# Shaping a minibinder for Mini-ribonuclease 3

The target, Mini-ribonuclease 3 from Eubacteriales: MLADLFDTPLSPTHAAQFSPLALAFIGDAVYELLARGQVLAGGSAPVGKLHHRTVGFVRADAQAQAAHVLLPLLDEAEIAVLRRGRNANTAHVAKHADPIDYRYATGLEALFGYLYLTGRTDRLRQLFALIIKEKEAAAGTT

The starting binder, 83 residues long: PSEEEILDREIVEYREWLKEVKKKPASEEVIRDLHKHFSELQRRLEEAFEKGKEGLYDKYYEFLEEHDEVIFDKQVELGRQRQ

Computed backbone of the complex, before any changes:
């Protein structure tokens, strides 16, 4: 049950004591929730189309791009968390065609997990809105 | 010359280029140039992966990590300039 986390967020010091991979663990779910919420806000569609649109947010290359977009906009604590998450994903990358993307995806998820655990939901919305804006600009829909 | 020998020479040239880029103030143009060169190296890493050329893959990956650290630091620097 996450009611205590919603009602009694962790201090930044306590949240930073989680390993970066543990932060990414919860951040994966947080980011997926935000992505699915955004997909549904776009209106009714067949479930297969909703899943396809969601993959466009959560696959590693999309998350890596998002991390690069956000990085100049982060404060020092946020930068440190993202860097720790990126650096935690190392030893087994030889099996990937795009290993740096997977590292950045982990960093992004660690950041979102950190912000969730510390109760910074307004910051989560703000950062996710910037990701959406960049994604729309890259697609040429504006 | 072998693909590894060609890459060794290219890495020397890229490292010298990276040293000069590190001296430049962060800007959107500098970061765009860094991403452009990174993307080309990443494409080559993908080719090495697909062809099962593990030695070549390892060399590309090692340099991509080095290159990415420069990108990371420039993006942080850009953010600090705009505060």
């Amino acid at each position: 049950m996450l009611a205590d986390l919603f009602d009694t967020p962790l201090s930044p010091t306590h949240a930073a004591q989680f390993s970066p991979l543990a932060l990414a663990f919860i951040g994966d779910a947080v980011y997926e929730l935000l992505a699915r919420g955004q997909v549904l806000a776009g209106g009714s569609a067949p479930v297969g189309k909703l899943h396809h649109r969601t993959v466009g947010f959560v696959r590693a290359d999309a998350q890596a791009q998002a991390a690069h977009v956000l990085l100049p906009l982060l404060d020092e604590a946020e930068i440190a968390v993202l860097r720790r998450g990126r650096n935690a994903n190392t030893a087994h990358v030889a099996k990937h065609a795009d290993p740096i993307d997977y590292r950045y995806a982990t960093g992004l998820e660690a950041l979102f997990g950190y912000l969730y655990l510390t109760g910074r939901t307004d910051r989560l919305r703000q950062l996710f809105a910037l990701i959406i804006k960049e994604k729309e600009a890259a697609a040429g829909t504006t | 010359p072998s693909e590894e020998e060609i890459l060794d020479r290219e890495i020397v040239e890229y490292r010298e280029w990276l040293k000069e880029v590190k001296k430049k103030p962060a800007s959107e143009e500098v970061i765009r140039d860094l991403h452009k060169h990174f993307s080309e190296l990443q494409r080559r890493l993908e080719e090495a992966f697909e062809k099962g050329k593990e030695g070549l893959y390892d060399k590309y990956y090692e340099f991509l990590e080095e290159h990415d650290e420069v990108i990371f630091d420039k993006q942080v620097e850009l953010g600090r300039q705009r505060q």

The site on the target has a helical face, where Leu71, Ile79, Ile100 and Tyr104 lie among the charged Glu76, Arg83, Arg86 and Arg103, and a neighbouring loop that includes Lys95, His96 and Ala97. The binder meets it with helices 2 and 3.

All structures and outcomes here are computed predictions, and none comes from an experiment. Each trial mutates the incumbent, the best binder so far, and is judged against it.

## Trial 1

Problem. How would you characterise the impact of phenylalanine 38 to tyrosine, glutamate 46 to aspartate and aspartate 68 to alanine on the bound state?

Solution. The bound state is predicted to be greatly destabilised, and the binder can no longer be placed reliably. In the incumbent, Phe38 and Glu46 on helix 2 rest against target Ile100 and Ala97 respectively, while Asp68 on helix 3 forms a salt bridge with target Arg86 and a hydrogen bond with Tyr104. Alanine can make neither bond, a plausible cause, although the mutations are not tested separately.

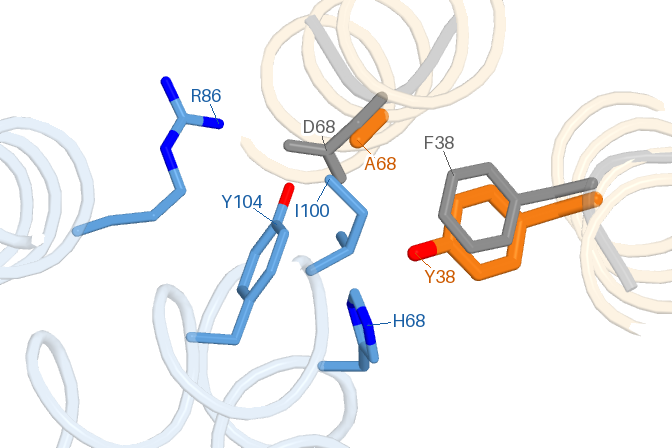
Aspartate 68 to alanine and phenylalanine 38 to tyrosine, with old side chains gray, new ones orange, and target His68, Arg86, Ile100 and Tyr104 blue. Each close-up shows one of several predicted models, with close polar atoms joined by dashes; the text goes by what most predictions agree on, which may be fewer bonds.

## Trial 2

Problem. Good or bad for binding: tyrosine 57 to phenylalanine?

Solution. Bad, by prediction. Binder Tyr57, on helix 3, hydrogen-bonds to the backbone of target His96. Phenylalanine keeps the ring but lacks the hydroxyl, and settles against target Val93 instead. The hydroxyl probably helps fasten the binder to this loop.

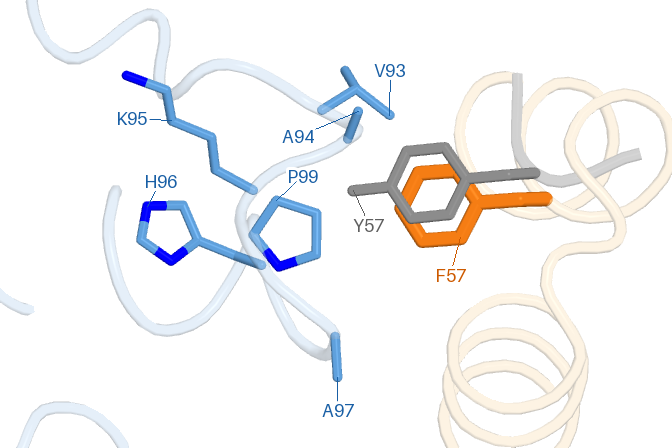
Tyrosine 57 to phenylalanine, beside target Val93, Lys95 and His96.

## Trial 3

Problem. Explain whether the leucine 64 to lysine variant gains or loses affinity compared with the incumbent.

Solution. It loses a great deal of predicted affinity, and no dependable bound arrangement emerges. Leu64, on binder helix 3, only grazes target Ile100, so lost contact alone does not explain the result. Lysine may bring a charge into nonpolar surroundings, where shedding its water is costly.

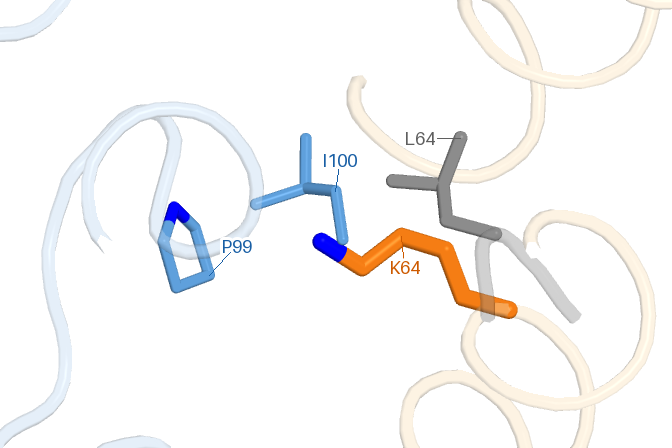
Leucine 64 to lysine, near target Pro99 and Ile100.

## Trial 4

Problem. Should glutamate 46 to aspartate, tyrosine 57 to phenylalanine and glutamate 65 to histidine go into the affinity-maturation round?

Solution. No; together they seem to undermine modelled binding severely. The binder's shorter Asp46 loses target Ala97, Phe57 touches target His96 without a hydrogen bond, and His65 replaces a salt bridge to target Arg103 with hydrogen bonding and packing. Binder Leu45, Phe49 and Val76 also lose packing. Phe57 is unfavourable alone, but the others' share is unknown.

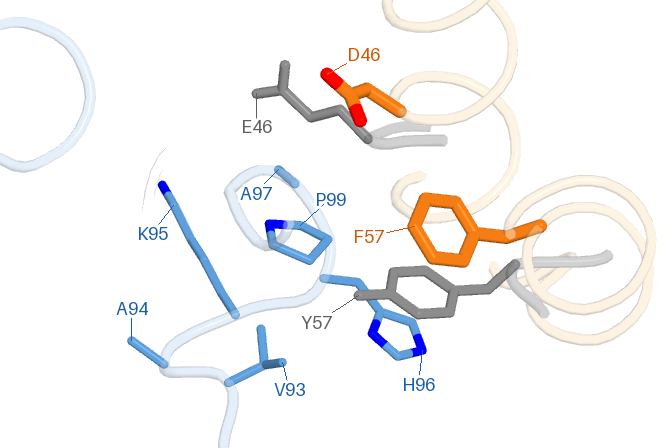
Tyrosine 57 to phenylalanine and glutamate 46 to aspartate, with target Lys95, His96 and Ala97.

## Trial 5

Problem. Say we mutate the binder's glutamate 65 to isoleucine. Gain, loss, or no real change in binding?

Solution. A predicted gain, and this variant becomes the incumbent. Position 65, on helix 3, gives up its salt bridge with target Arg103 and packs against that residue instead, while binder Leu64 now packs against target Ile100. Arginine has a hydrocarbon stretch below its charged tip, and covering it may be worth more than an ion pair competing with water.

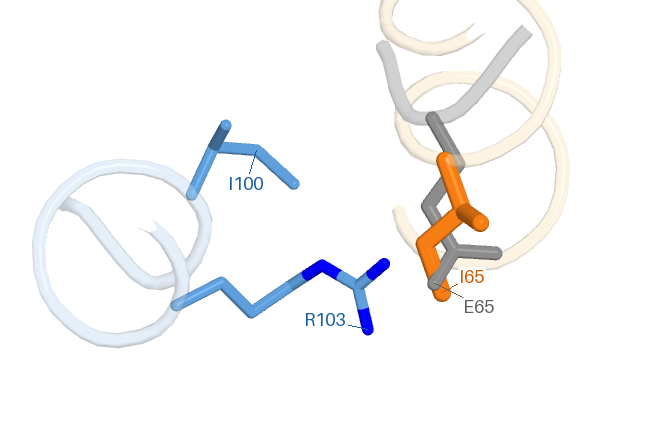
Glutamate 65 to isoleucine, with target Ile100 and Arg103.

## Trial 6

Problem. How do glutamate 46 to lysine, tyrosine 61 to leucine and glutamate 62 to asparagine affect the bound state?

Solution. The modelled bound state is stabilised, so all three join Ile65 in the incumbent. Binder Lys46 still rests on target Ala97. On helix 3, Leu61 keeps target Pro99 but gives up the tyrosine's contacts with Ala91, Ile100 and Arg103, and position 62 has no lasting contact before or after. Binder Asp68 also slips off target Ile100.

These contacts do not explain the gain, and no single mutation can take the credit.

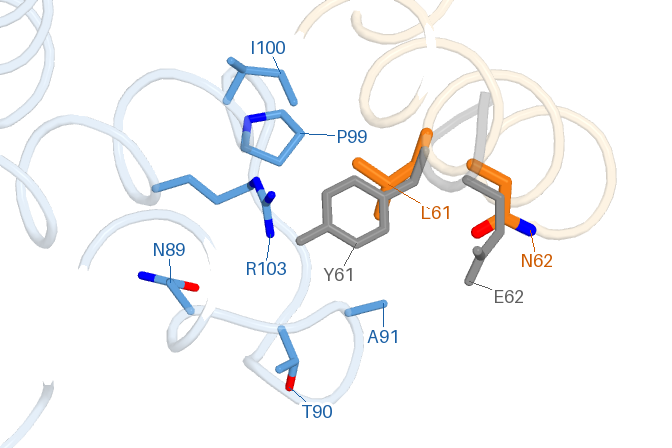
Tyrosine 61 to leucine and glutamate 62 to asparagine, with target Ala91, Pro99, Ile100 and Arg103.

## Trial 7

Problem. Good or bad for binding: tyrosine 57 to glutamate?

Solution. Bad, as computed. Glutamate loses the tyrosine's packing against target Lys95 and its hydrogen bond to His96, touching Val93 instead. Binder Phe49, Tyr60 and Leu64 pick up contacts, but Phe38, Leu45 and Lys46 lose theirs. As with phenylalanine, losing the backbone bond seems to let the loop sit differently against the binder.

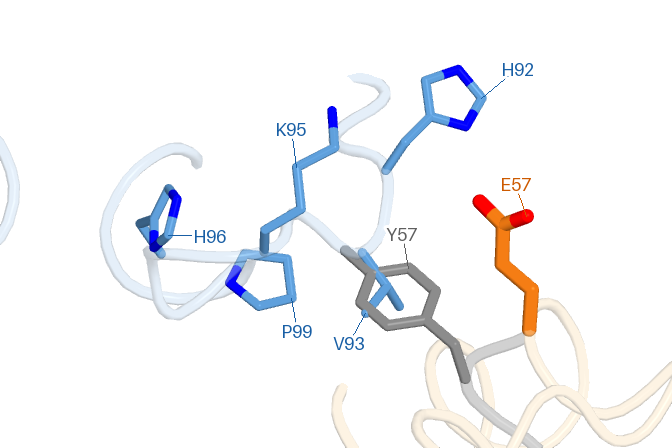
Tyrosine 57 to glutamate, with target Val93, Lys95 and His96.

## Trial 8

Problem. Explain whether the phenylalanine 49 to threonine variant gains or loses affinity compared with the incumbent.

Solution. It is expected to lose affinity. Phe49, on binder helix 2, lies across target Lys95, His96 and Ala97, whereas threonine holds none of them, probably because it is too short. Nearby binder residues Leu45, Lys46 and Tyr57 lose packing too, and new contacts, including a hydrogen bond from binder Gln42 to target Asp98, do not compensate.

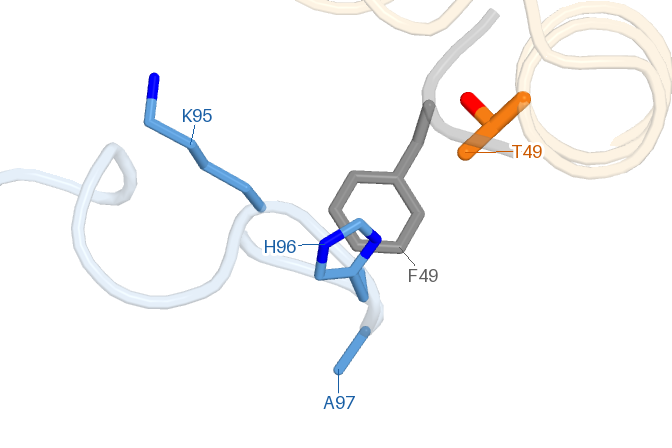
Phenylalanine 49 to threonine, with target Lys95, His96 and Ala97.

## Trial 9

Problem. Should tyrosine 57 to valine, phenylalanine 72 to proline and arginine 80 to lysine go into the affinity-maturation round?

Solution. No; predicted binding suffers badly, and no convincing complex forms. In the incumbent, Phe72 on helix 3 nestles among target Leu71, Ile79, Leu82, Arg83, Arg86 and Tyr104. Proline removes that aromatic ring and tends to break helices, making it the leading suspect. However, binder Val57 cannot make the tyrosine's hydrogen bond, and Lys80 may not reproduce the arginine's salt bridge with target Glu76.

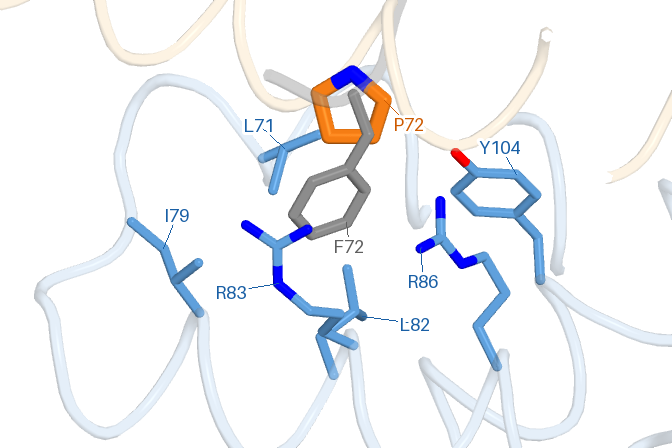
Phenylalanine 72 to proline, laid onto the incumbent's pose, with target Leu71, Ile79, Leu82, Arg83, Arg86 and Tyr104.

## Trial 10

Problem. Say we mutate the binder's aspartate 68 to glutamate. Gain, loss, or no real change in binding?

Solution. A large predicted loss. Glutamate still touches target Tyr104 but loses both the hydrogen bond to it and the salt bridge with target Arg86. Since the charge is unchanged, the likely cause is geometry: an extra methylene carries the carboxylate out of position.

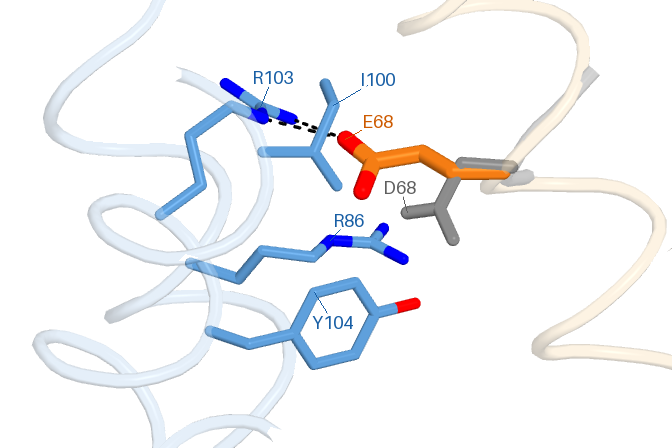
Aspartate 68 to glutamate, with target Arg86, Ile100, Arg103 and Tyr104.

## Trial 11

Problem. How would you characterise the impact of arginine 43 to lysine on the bound state?

Solution. The predicted bound state is essentially unaltered, and the incumbent stays. At this position on binder helix 2, neither side chain engages the target consistently, and both are positive.

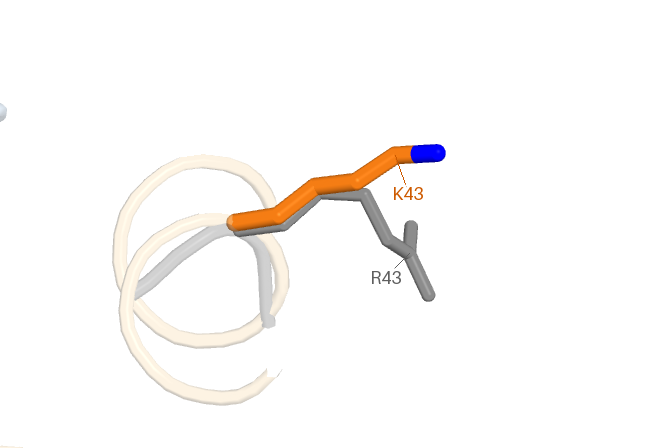
Arginine 43 to lysine, with no target residue close enough to draw.

## Trial 12

Problem. Good or bad for binding: lysine 46 to valine, aspartate 58 to tryptophan and valine 76 to glutamate?

Solution. Very bad in the prediction, which leaves the binder's placement uncertain. In the incumbent, Lys46 touches target Ala97, while on helix 3 Asp58 pairs with target Lys95 and Val76 sits against target Leu71 and Ile79. Tryptophan forfeits the salt bridge, and glutamate points a charge at a hydrophobic patch. Either could hurt, but none of the three mutations is isolated.

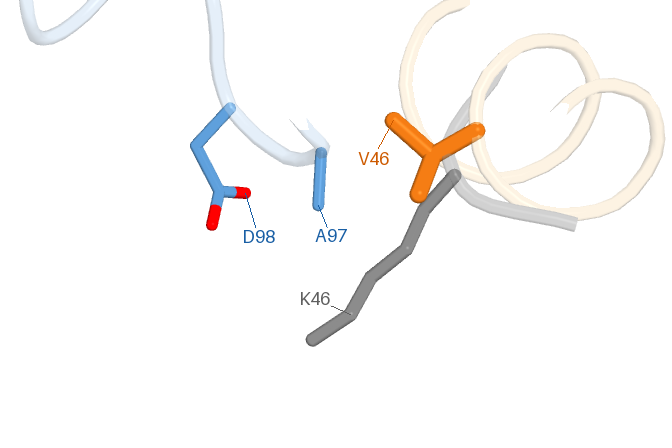
Lysine 46 to valine, laid onto the incumbent's pose, with target Ala97 and Asp98.

## Trial 13

Problem. Explain whether a variant with phenylalanine 49 to tyrosine, lysine 51 to asparagine and aspartate 58 to glutamate gains or loses affinity.

Solution. Neither; predicted affinity is roughly conserved, and the mutations are not carried forward. Binder Tyr49 covers the same loop residues as phenylalanine, and position 51 on helix 2 remains without a stable contact. Binder Glu58 keeps the salt bridge to target Lys95 and adds a hydrogen bond to His92, while binder Leu61 gains target Ala91 and His92. Extra contacts do not guarantee a better design.

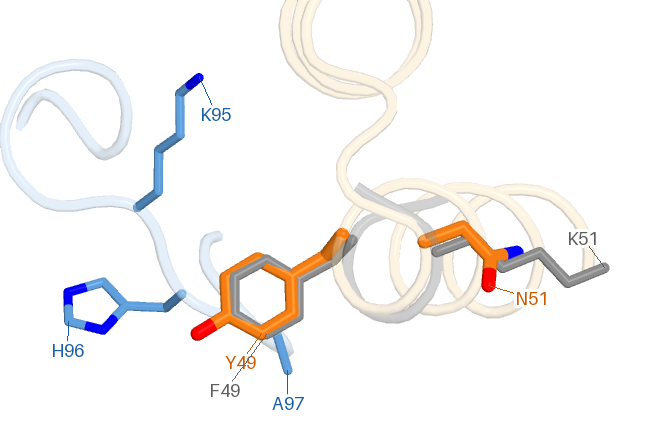
Phenylalanine 49 to tyrosine and lysine 51 to asparagine, with target Lys95, His96 and Ala97.

## Trial 14

Problem. Should lysine 19 to arginine go into the affinity-maturation round?

Solution. Optional; modelled binding seems unaffected, and the incumbent keeps lysine. This position on binder helix 1 retains its charge and makes no persistent target contact either way.

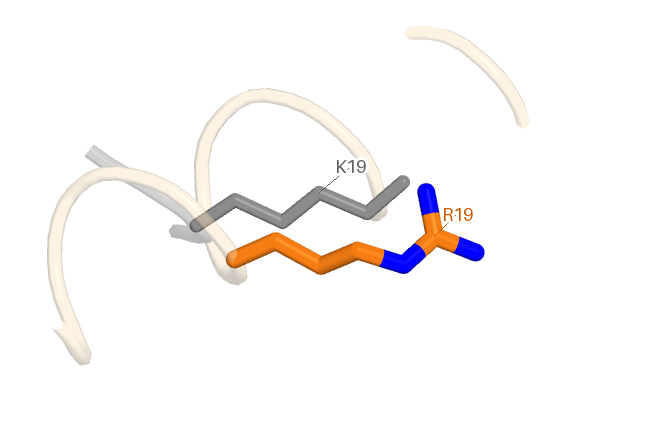
Lysine 19 to arginine, with no target residue near enough to show.

## Trial 15

Problem. Say we mutate the binder's phenylalanine 49 to serine. Gain, loss, or no real change in binding?

Solution. A predicted loss. Like threonine, serine lets go of target Lys95, His96 and Ala97. Binder Lys46 and Tyr57 also lose their hold on that loop, including the backbone hydrogen bond, suggesting that a ring at position 49 supports its neighbours' contacts as well as its own.

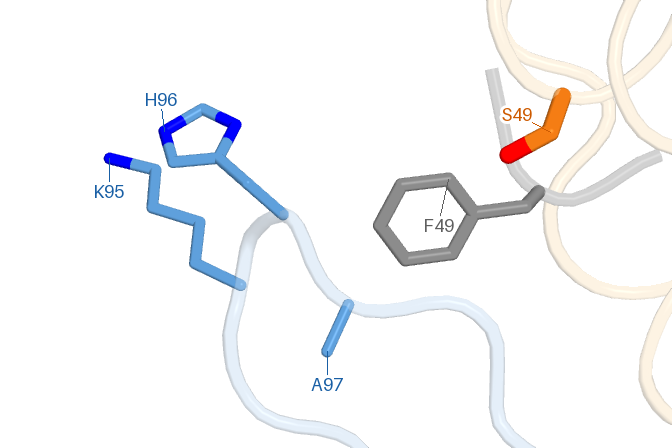
Phenylalanine 49 to serine, with target Lys95, His96 and Ala97.

## Trial 16

Problem. How would you characterise the impact of valine 76 to phenylalanine on the bound state?

Solution. The computed bound state is strongly destabilised. The ring keeps target Ile79 but trades Leu71 for Glu76. Meanwhile, binder Phe72 loses target Leu82, and binder Gln75 loses target Leu71. Phenylalanine appears too bulky here and may lever its neighbours away from the target.

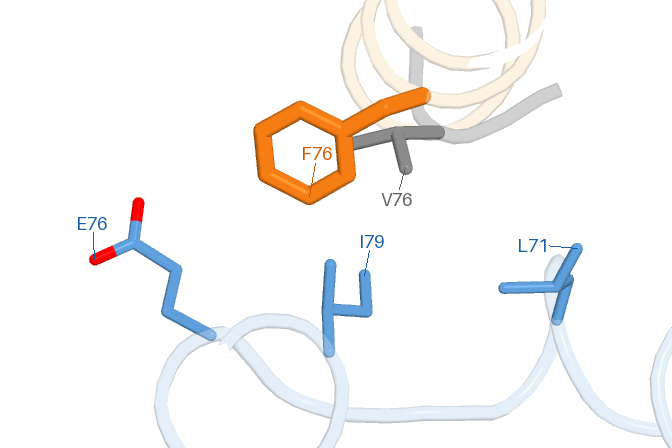
Valine 76 to phenylalanine, with target Leu71, Glu76 and Ile79.

## Trial 17

Problem. Good or bad for binding: glutamine 75 to tyrosine?

Solution. Good, by prediction, and the variant becomes the incumbent. Gln75, on binder helix 3, leans only on target Leu71, whereas tyrosine also covers His68 and Pro72. Its broad ring plausibly suits the rings of histidine and proline. Elsewhere, binder Leu61 gains target Ala91, and binder Asp68 regains target Ile100.

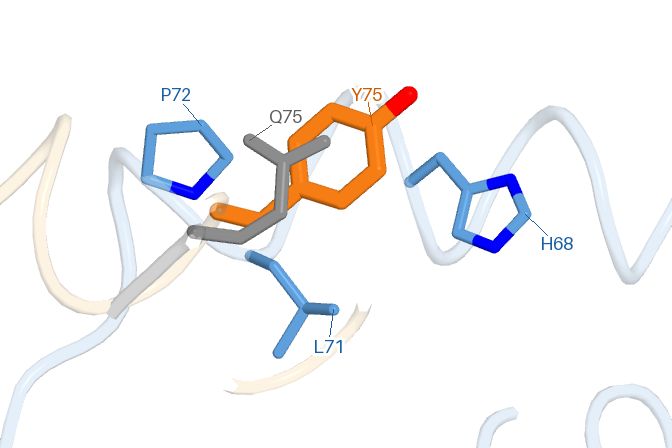
Glutamine 75 to tyrosine, with target His68, Leu71 and Pro72.

## The best design and what the target wants

The best design overall comes from trial 17: PSEEEILDREIVEYREWLKEVKKKPASEEVIRDLHKHFSELQRRLKEAFEKGKEGLYDKYLNFLIEHDEVIFDKYVELGRQRQ

It carries glutamate 46 to lysine, tyrosine 61 to leucine, glutamate 62 to asparagine, glutamate 65 to isoleucine and glutamine 75 to tyrosine. It ranks far above the start, with a confidently predicted interface in which binder Asn62 now hydrogen-bonds to target His92.

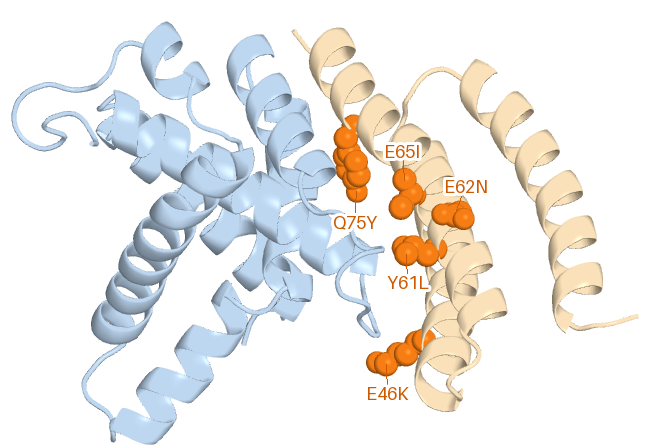
The final complex, with the target pale blue, the binder pale orange and side chains that differ from the start as orange spheres.

On the target's helical face, the predictions favour an aspartate at binder position 68 to link target Arg86 and Tyr104, isoleucine at 65 against target Arg103, tyrosine at 75 over target His68, Leu71 and Pro72, and a compact valine at 76. Binder Phe72 occupies the centre, flanked by salt bridges from Glu69, Asp73 and Arg80, though none of these four is tested alone.

At the target's loop, they favour an aromatic ring at binder position 49 and a tyrosine at 57 to bond with the backbone of target His96. Either acidic side chain at 58 can pair with target Lys95, while binder Lys46, Leu61 and Asn62 are supported only as a group.

The predictions argue against small polar residues at binder position 49, losing the tyrosine hydroxyl at 57, lysine at 64, a longer acid at 68 and a bulky ring at 76. Proline at 72 and glutamate at 76 are also suspect, although each appears only alongside other mutations.